Side-chain replacements in a minibinder against a HicB family antitoxin

The target was a bacterial toxin-antitoxin system HicB family antitoxin.

Target sequence: MNAMKYKGYAARVEFDADDRIFVGHLAGIRDIVGFHGASVIELETAFHEAVDDYLAACAKLGQPPHAPASGKVFLRVPPEVHSAVIMAAESEGKSLNQWAAQVLAEAAHLTCQIPTKGRILRSTG

Starting binder sequence: MIIKNENAIIELDDRFLYVRFYANMDEKNLKILWKLWREIRREKDREKQVEIVLKYLDKFSGEITPLFISPKGNLILKDPGYIQ

A model of the two together, with the target as the first chain:
């Protein structure tokens, strides 16, 4: 995983070419929390401050902050898909949950994107 | 300090420029919010940040959504009435 993390929150970062800065958002929550920085160090500092500001803003409103993603996902799929997933998991010797978690992680590109060139191995899945 | 008008309540303290205004965060209002935030990110002077917020207040429409802006331009929008 390449995301910055702080107090359980993760950051999603992009580059703004027009202003030549990094722009960040807290990931995986419904509230919008944004920050920015012109360097990696500045961006990381801004991320920590943004999380603390978010918690303070929630306290000011008397509303709980949204929790970071729990790791629990509930899905509704067509019955034929459900059957196919059960069969696929069984053919690989995995529980439904194990199979689905692996597939979701791969589809979401959550495996570390570090090359496996013989120095440090961060495997997929 | 508290600034109140027909469309918004603006409260300033050392940490936040807090704005409560009549705006649903539909697609149109989110585009306006992104423009507002881009201008805020370019501005370090707190008084000018307030002027930027005031410039954009009348462009929003709809129900109230709490908005916080820190001196460094961090943006927090609590429970935006999310548009899918």
């Amino acid at each position: 995983m390449n995301a910055m993390k702080y107090k359980g929150y993760a950051a999603r970062v992009e580059f703004d070419a027009d202003d030549r800065i990094f722009v960040g958002h807290l990931a995986g929550i419904r509230d919008i929390v944004g920050f920015h920085g012109a360097s990696v160090i500045e961006l990381e500092t801004a991320f920590h401050e943004a999380v603390d500001d978010y918690l303070a803003a929630c306290a000011k409103l008397g509303q709980p902050p949204h929790a970071p993603a729990s790791g629990k996902v509930f899905l509704r799929v067509p019955p034929e898909v459900h059957s196919a997933v059960i069969m696929a998991a069984e053919s690989e010797g995995k529980s439904l949950n194990q199979w689905a978690a692996q597939v979701l992680a791969e589809a979401a590109h959550l495996t570390c994107q570090i090359p496996t060139k013989g120095r440090i191995l961060r495997s997929t899945g | 300090m508290i600034i109140k008008n027909e469309n918004a309540i603006i409260e300033l303290d050392d940490r936040f420029l807090y704005v409560r205004f009549y705006a649903n965060m539909d697609e149109k209002n989110l585009k306006i919010l992104w423009k507002l935030w881009r201008e805020i990110r370019r501005e370090k002077d707190r008084e000018k940040q307030v002027e930027i917020v005031l410039k954009y207040l009348d462009k929003f429409s709809g129900e109230i959504t709490p908005l916080f802006i820190s001196p460094k331009g961090n943006l927090i929008l609590k429970d935006p009435g999310y548009i899918q």

All structures and binding outcomes described here were predicted by computation, not measured.

In the first round, introducing Ser70 to Tyr and Gly73 to Tyr into the binder sharply lowered its predicted affinity. The small original residues had only grazed target Asp53 and His36, respectively, and neither tyrosine found a lasting contact. The binder shifted, and its Glu11 and Arg15 lost contacts with the target, suggesting too little room for one or both rings. The starting design remained the baseline.

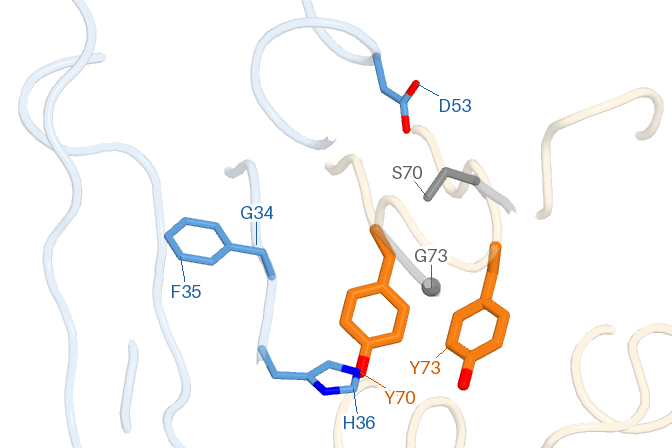
Ser70 to Tyr and Gly73 to Tyr, with old side chains gray, new ones orange, and target residues, including His36 and Asp53, blue. These views use one predicted model apiece and draw its polar contacts as dashes; only those that persist from model to model count as bonds in the text.

The outcome of Arg15 to Thr with Lys78 to Tyr was a less stable modelled complex. Thr15 lost the arginine's contacts, including its salt bridge to target Asp53. Tyr78 preserved the lysine's packing but not its salt bridge to target Asp31 or hydrogen bond to the target Pro64 backbone. Removing positive charge beside these aspartates probably contributed.

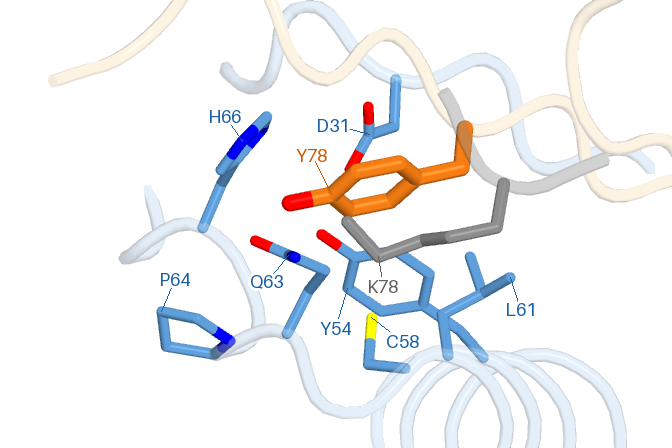
Lys78 to Tyr near target Asp31, Leu61 and Pro64.

What Thr65 to Ser, Asn74 to Tyr and Leu77 to Tyr did to predicted binding was strengthen it. Asn74 had touched target Ala50 and hydrogen-bonded to Asp53, whereas Tyr74 lay against target Phe35, His36, Ala46, Glu49 and Ala50 and hydrogen-bonded to Glu49. Tyr77 kept the leucine's contacts with target Ile32, and position 65 stayed unengaged. The broader reach of Tyr74 was the likeliest cause, although it was not tested alone. All three replacements entered the baseline.

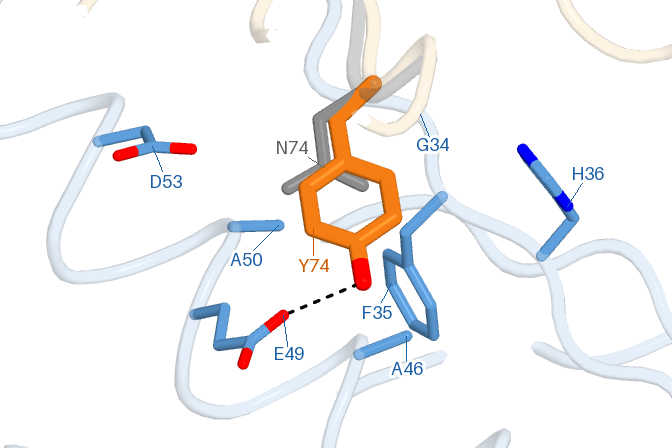
Asn74 to Tyr near target Phe35, His36, Glu49 and Ala50.

Arg15 to Glu with Tyr74 to Gln appeared strongly detrimental to predicted binding. Glu15 gave up the salt bridge to target Asp53 and placed a like charge nearby. Gln74 hydrogen-bonded to the backbone of target Ala46 but no longer reached His36. Repulsion and reduced packing could both have mattered.

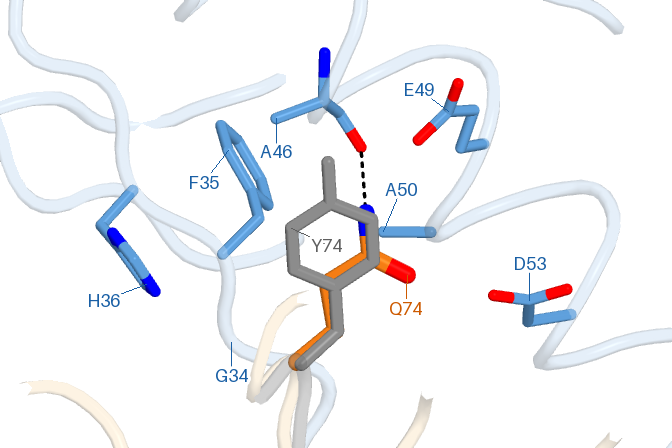
Tyr74 to Gln near target His36, Ala46 and Glu49.

The Trp37 to Met replacement greatly reduced predicted affinity. The tryptophan had covered target Val23, His25, Gly34 and Phe35, and without it the binder could not be placed reliably. A slim, flexible methionine probably could not cover these strands as the broad indole ring had.

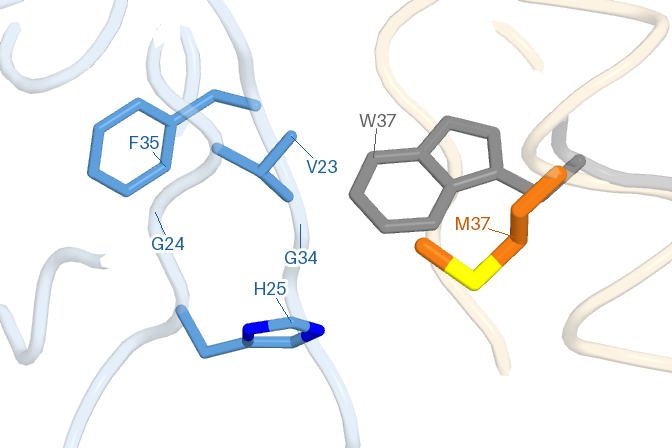
Trp37 to Met, overlaid on the baseline pose, near target Val23, His25 and Phe35.

Next, Phe16 to Asn and Lys78 to Trp were examined, and computed binding was greatly diminished. Phe16 had rested on Asp53, Ala56 and Ala57 of a target helix, while Asn16 held no contact. Trp78 added packing against target Tyr54 and Ala57 but lost the salt bridge to Asp31. Binder Phe68 also came away from target Lys60 and Leu61, suggesting a looser hold along the helix.

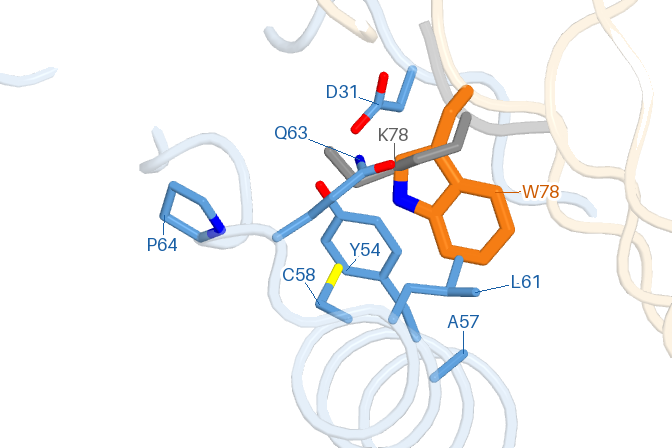
Lys78 to Trp near target Asp31, Tyr54 and Ala57.

Introducing Phe16 to Tyr and Tyr74 to Gln lowered predicted affinity steeply. Tyr16 hydrogen-bonded to target Asp53 but left Ala56 and Ala57, and Gln74 again fell short of target His36 despite hydrogen bonds to Glu49 and the Ala46 backbone. The polar contacts apparently did not repay the lost ring packing.

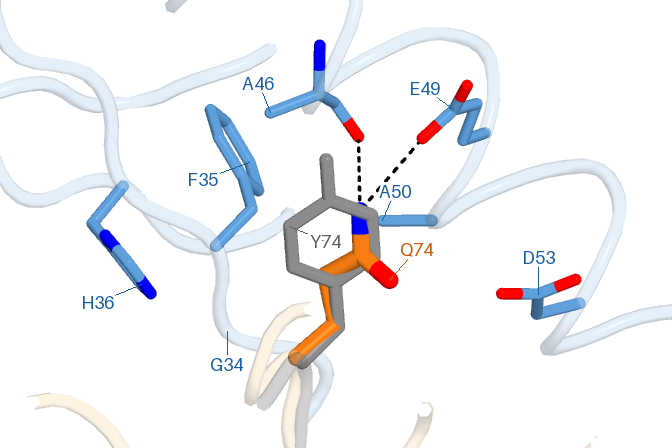
Tyr74 to Gln near target Phe35, Ala46 and Glu49.

The outcome of Arg15 to Glu with Tyr74 to His was a strongly destabilized modelled complex. His74 retained much of the tyrosine's packing but lost target His36 and the hydrogen bond to Glu49. Glu15 again made none of the arginine's contacts. The charge reversal was a plausible cause, though both rounds that included it also changed Tyr74.

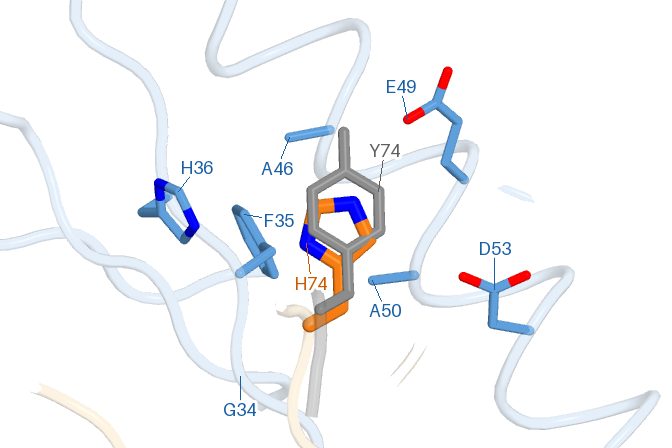
Tyr74 to His near target Phe35, His36 and Glu49.

The Glu11 to Asp, Phe16 to Tyr and Lys78 to Met replacements reduced predicted affinity. The shorter Asp11 lost the salt bridge to target Lys60, and Tyr16 again left target Ala56 and Ala57. Met78 exchanged the salt bridge to target Asp31 for contact with Tyr54 and Ala57. As with tryptophan, extra nonpolar contact there did not appear to offset the accompanying losses.

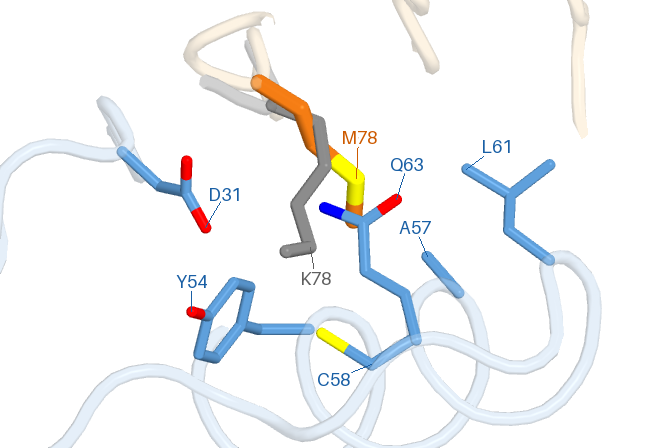
Lys78 to Met, with the old binder overlaid on the new pose, near target Asp31, Tyr54 and Ala57.

When Arg38 to His and Ile76 to Met were examined, computed binding was much diminished. Arg38 had formed salt bridges with target Asp16, Asp18 and Asp19, whereas the shorter, largely neutral histidine reached only Asp19. Met76 kept target Val33, Asp53 and Tyr54 but lost Ala57. Poorer matching of charge, shape or both may have been responsible.

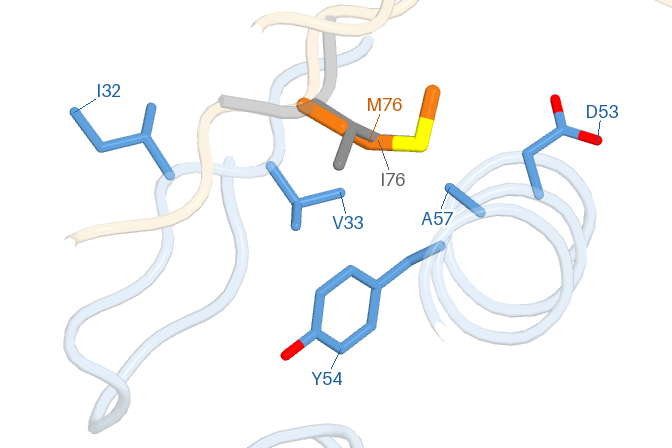
Ile76 to Met near target Val33, Tyr54 and Ala57.

Introducing Arg41 to Thr and Gly73 to Tyr lowered predicted affinity drastically, leaving no dependable binding arrangement. Arg41 had paired with target Asp16 and leaned on His36, roles that a short, neutral threonine was unlikely to fill. Tyr73 may also have crowded target His36, but the effects could not be separated.

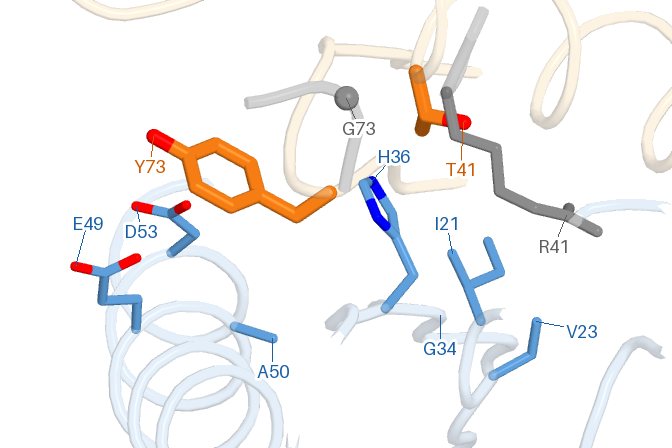
Arg41 to Thr and Gly73 to Tyr, overlaid on the baseline pose, near target Val23 and His36.

The outcome of Leu75 to Phe with Ile76 to Val was a destabilized modelled complex. Phe75 kept the backbone hydrogen bond to target Gly34 and added contact with Ile32, while the smaller Val76 lost target Asp53. Neighboring binder Tyr74 lost its hydrogen bond to target Glu49 and its contact with Ala50, suggesting that this binder strand sat less well.

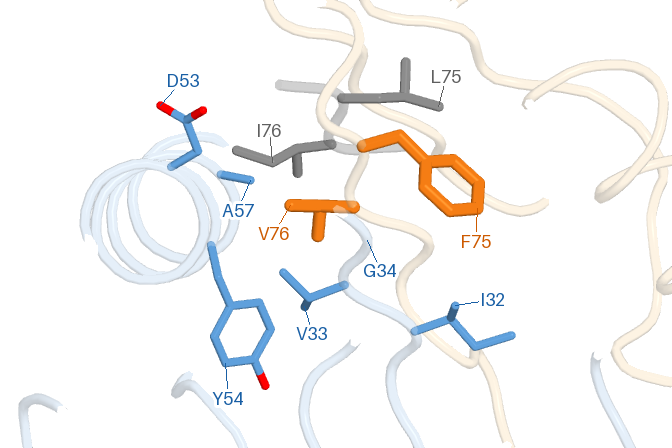
Leu75 to Phe and Ile76 to Val near target Ile32, Gly34 and Asp53.

The Phe16 to Lys replacement severely reduced predicted affinity. Lys16 formed a salt bridge with target Asp53 but abandoned Ala56 and Ala57, and binder Arg15 lost its own bridge to that aspartate. Together with the asparagine and tyrosine variants, this single change implied that the alanine patch preferred a wholly nonpolar partner.

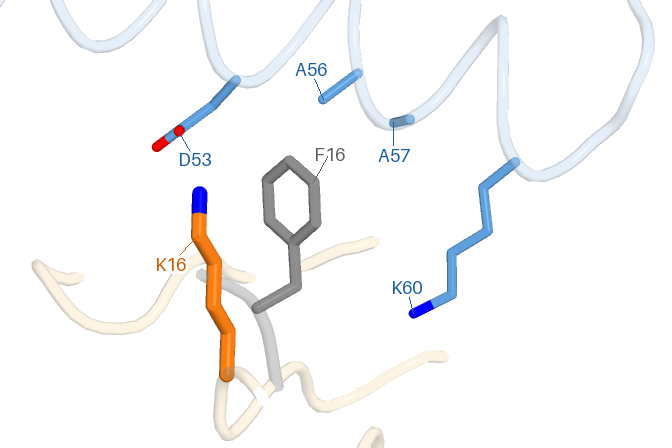
Phe16 to Lys near target Asp53, Ala56 and Ala57.

Glu11 to Lys, Ser70 to Glu and Tyr74 to Phe were then examined. Predicted binding was greatly diminished, and no trustworthy placement emerged. Judging from the baseline, Lys11 would have faced target Lys60 and Glu70 would have approached target Asp53, both inviting repulsion. Phe74 also lacked the hydroxyl for hydrogen bonding to target Glu49.

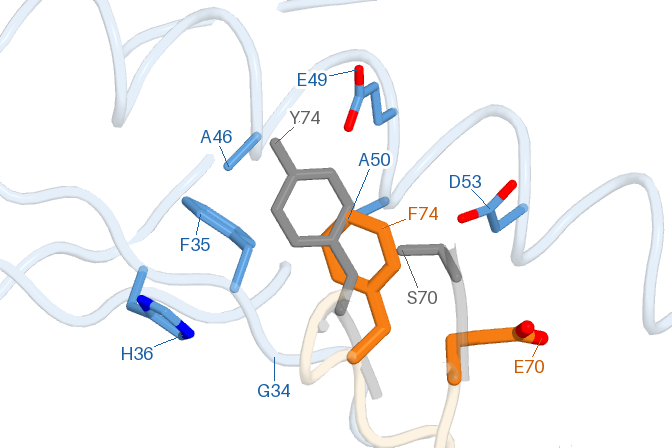
Ser70 to Glu and Tyr74 to Phe near target Glu49 and Asp53.

What Met25 to Lys did to predicted binding was strengthen it. Lysine preserved the methionine's contact with target Ile32 and added a hydrogen bond to the Arg30 backbone, probably because it combines a long hydrocarbon stem with a polar tip. Binder Tyr82 also settled against target Arg30, although binder Glu11 lost its salt bridge to target Lys60. Lys25 joined the baseline.

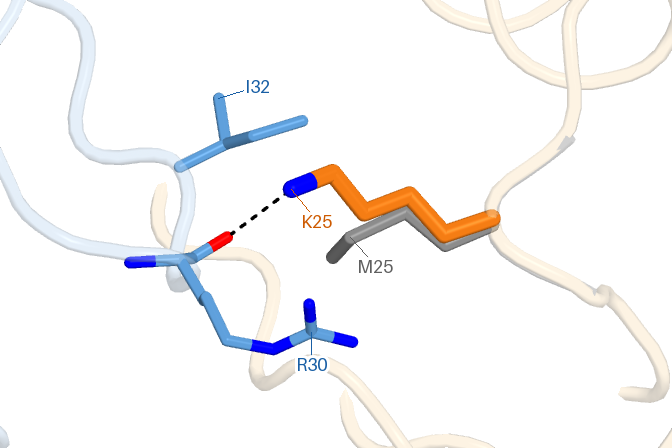
Met25 to Lys, with the old binder overlaid on the new pose, near target Arg30 and Ile32.

Leu57 to Ile with Ile83 to Asn appeared detrimental to computed binding. Binder position 57 had no persistent target contact in either form, while position 83, previously unengaged, gained a hydrogen bond to target His66. Binder Ser70 lost a hydrogen bond to target Asp53. These contacts did not clearly explain the decline.

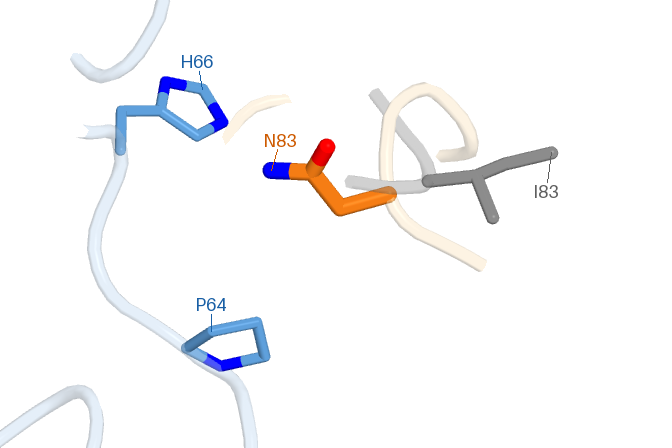
Ile83 to Asn near target Pro64 and His66.

The Pro66 to Asn and Ile83 to Asn replacements enhanced predicted affinity, and both entered the baseline. Asn66 touched target Leu61 as the proline had, and Asn83 found no stable partner this time. Binder Ser70 again lost its hydrogen bond, and binder Lys72 its packing against target Glu49, so the contacts left the gain unexplained.

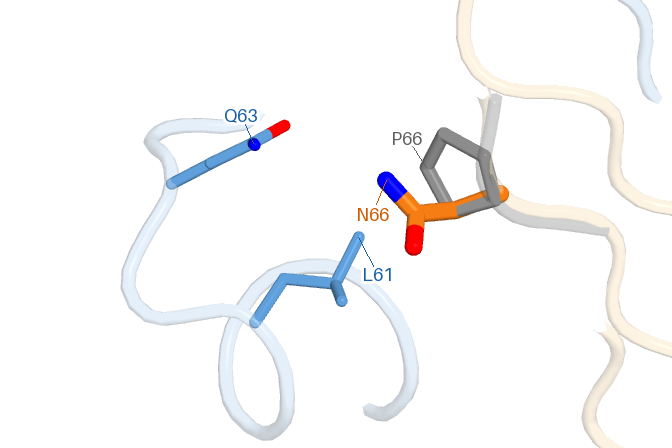
Pro66 to Asn near target Leu61 and Gln63.

When Trp34 to Phe and Gly81 to Ser were examined, predicted binding was essentially unaffected. Phe34 kept target Ile32 but lost His25, and Ser81, like the glycine, only brushed target Arg30. A smaller ring seemed adequate at position 34, but neither replacement was retained.

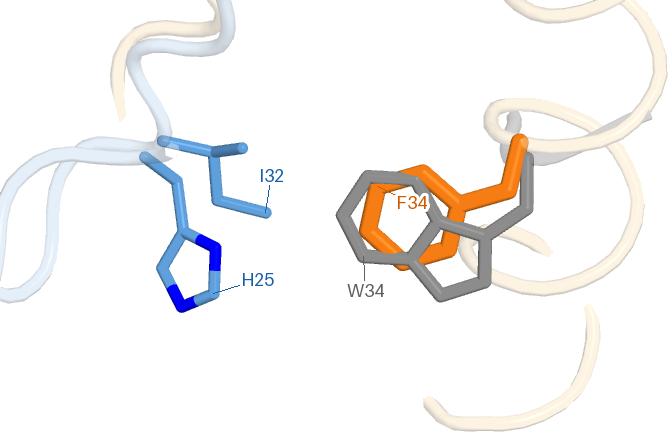
Trp34 to Phe near target His25 and Ile32.

The best design carried Met25 to Lys, Thr65 to Ser, Pro66 to Asn, Asn74 to Tyr, Leu77 to Tyr and Ile83 to Asn. It was predicted to bind far better than the starting design, with a confidently modelled interface.

Final binder sequence: MIIKNENAIIELDDRFLYVRFYANKDEKNLKILWKLWREIRREKDREKQVEIVLKYLDKFSGEISNLFISPKGYLIYKDPGYNQ

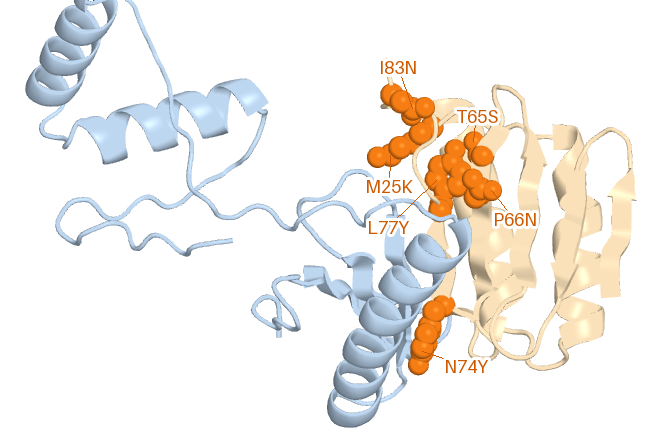
The final complex, with the target pale blue, the binder pale orange, and side chains that differ from the start as orange spheres.

Overall, the predictions favored a binder strand whose backbone at positions 75 and 77 paired with target Gly34 and Ile32, supported by aromatic packing. The clearest needs were a broad tryptophan ring at binder position 37, over the target's strands, and a nonpolar phenylalanine at 16, over its helix. Lysine at 25 helped on its own, while combined replacements pointed to tyrosine at 74 and isoleucine at 76.

Combined replacements also suggested that the target's aspartates were best met by long, positive side chains at binder positions 15, 38, 41 and 78. The predictions argued against removing or reversing those charges, placing bulky residues at binder positions 70 and 73, and trading established ring packing for a new polar contact.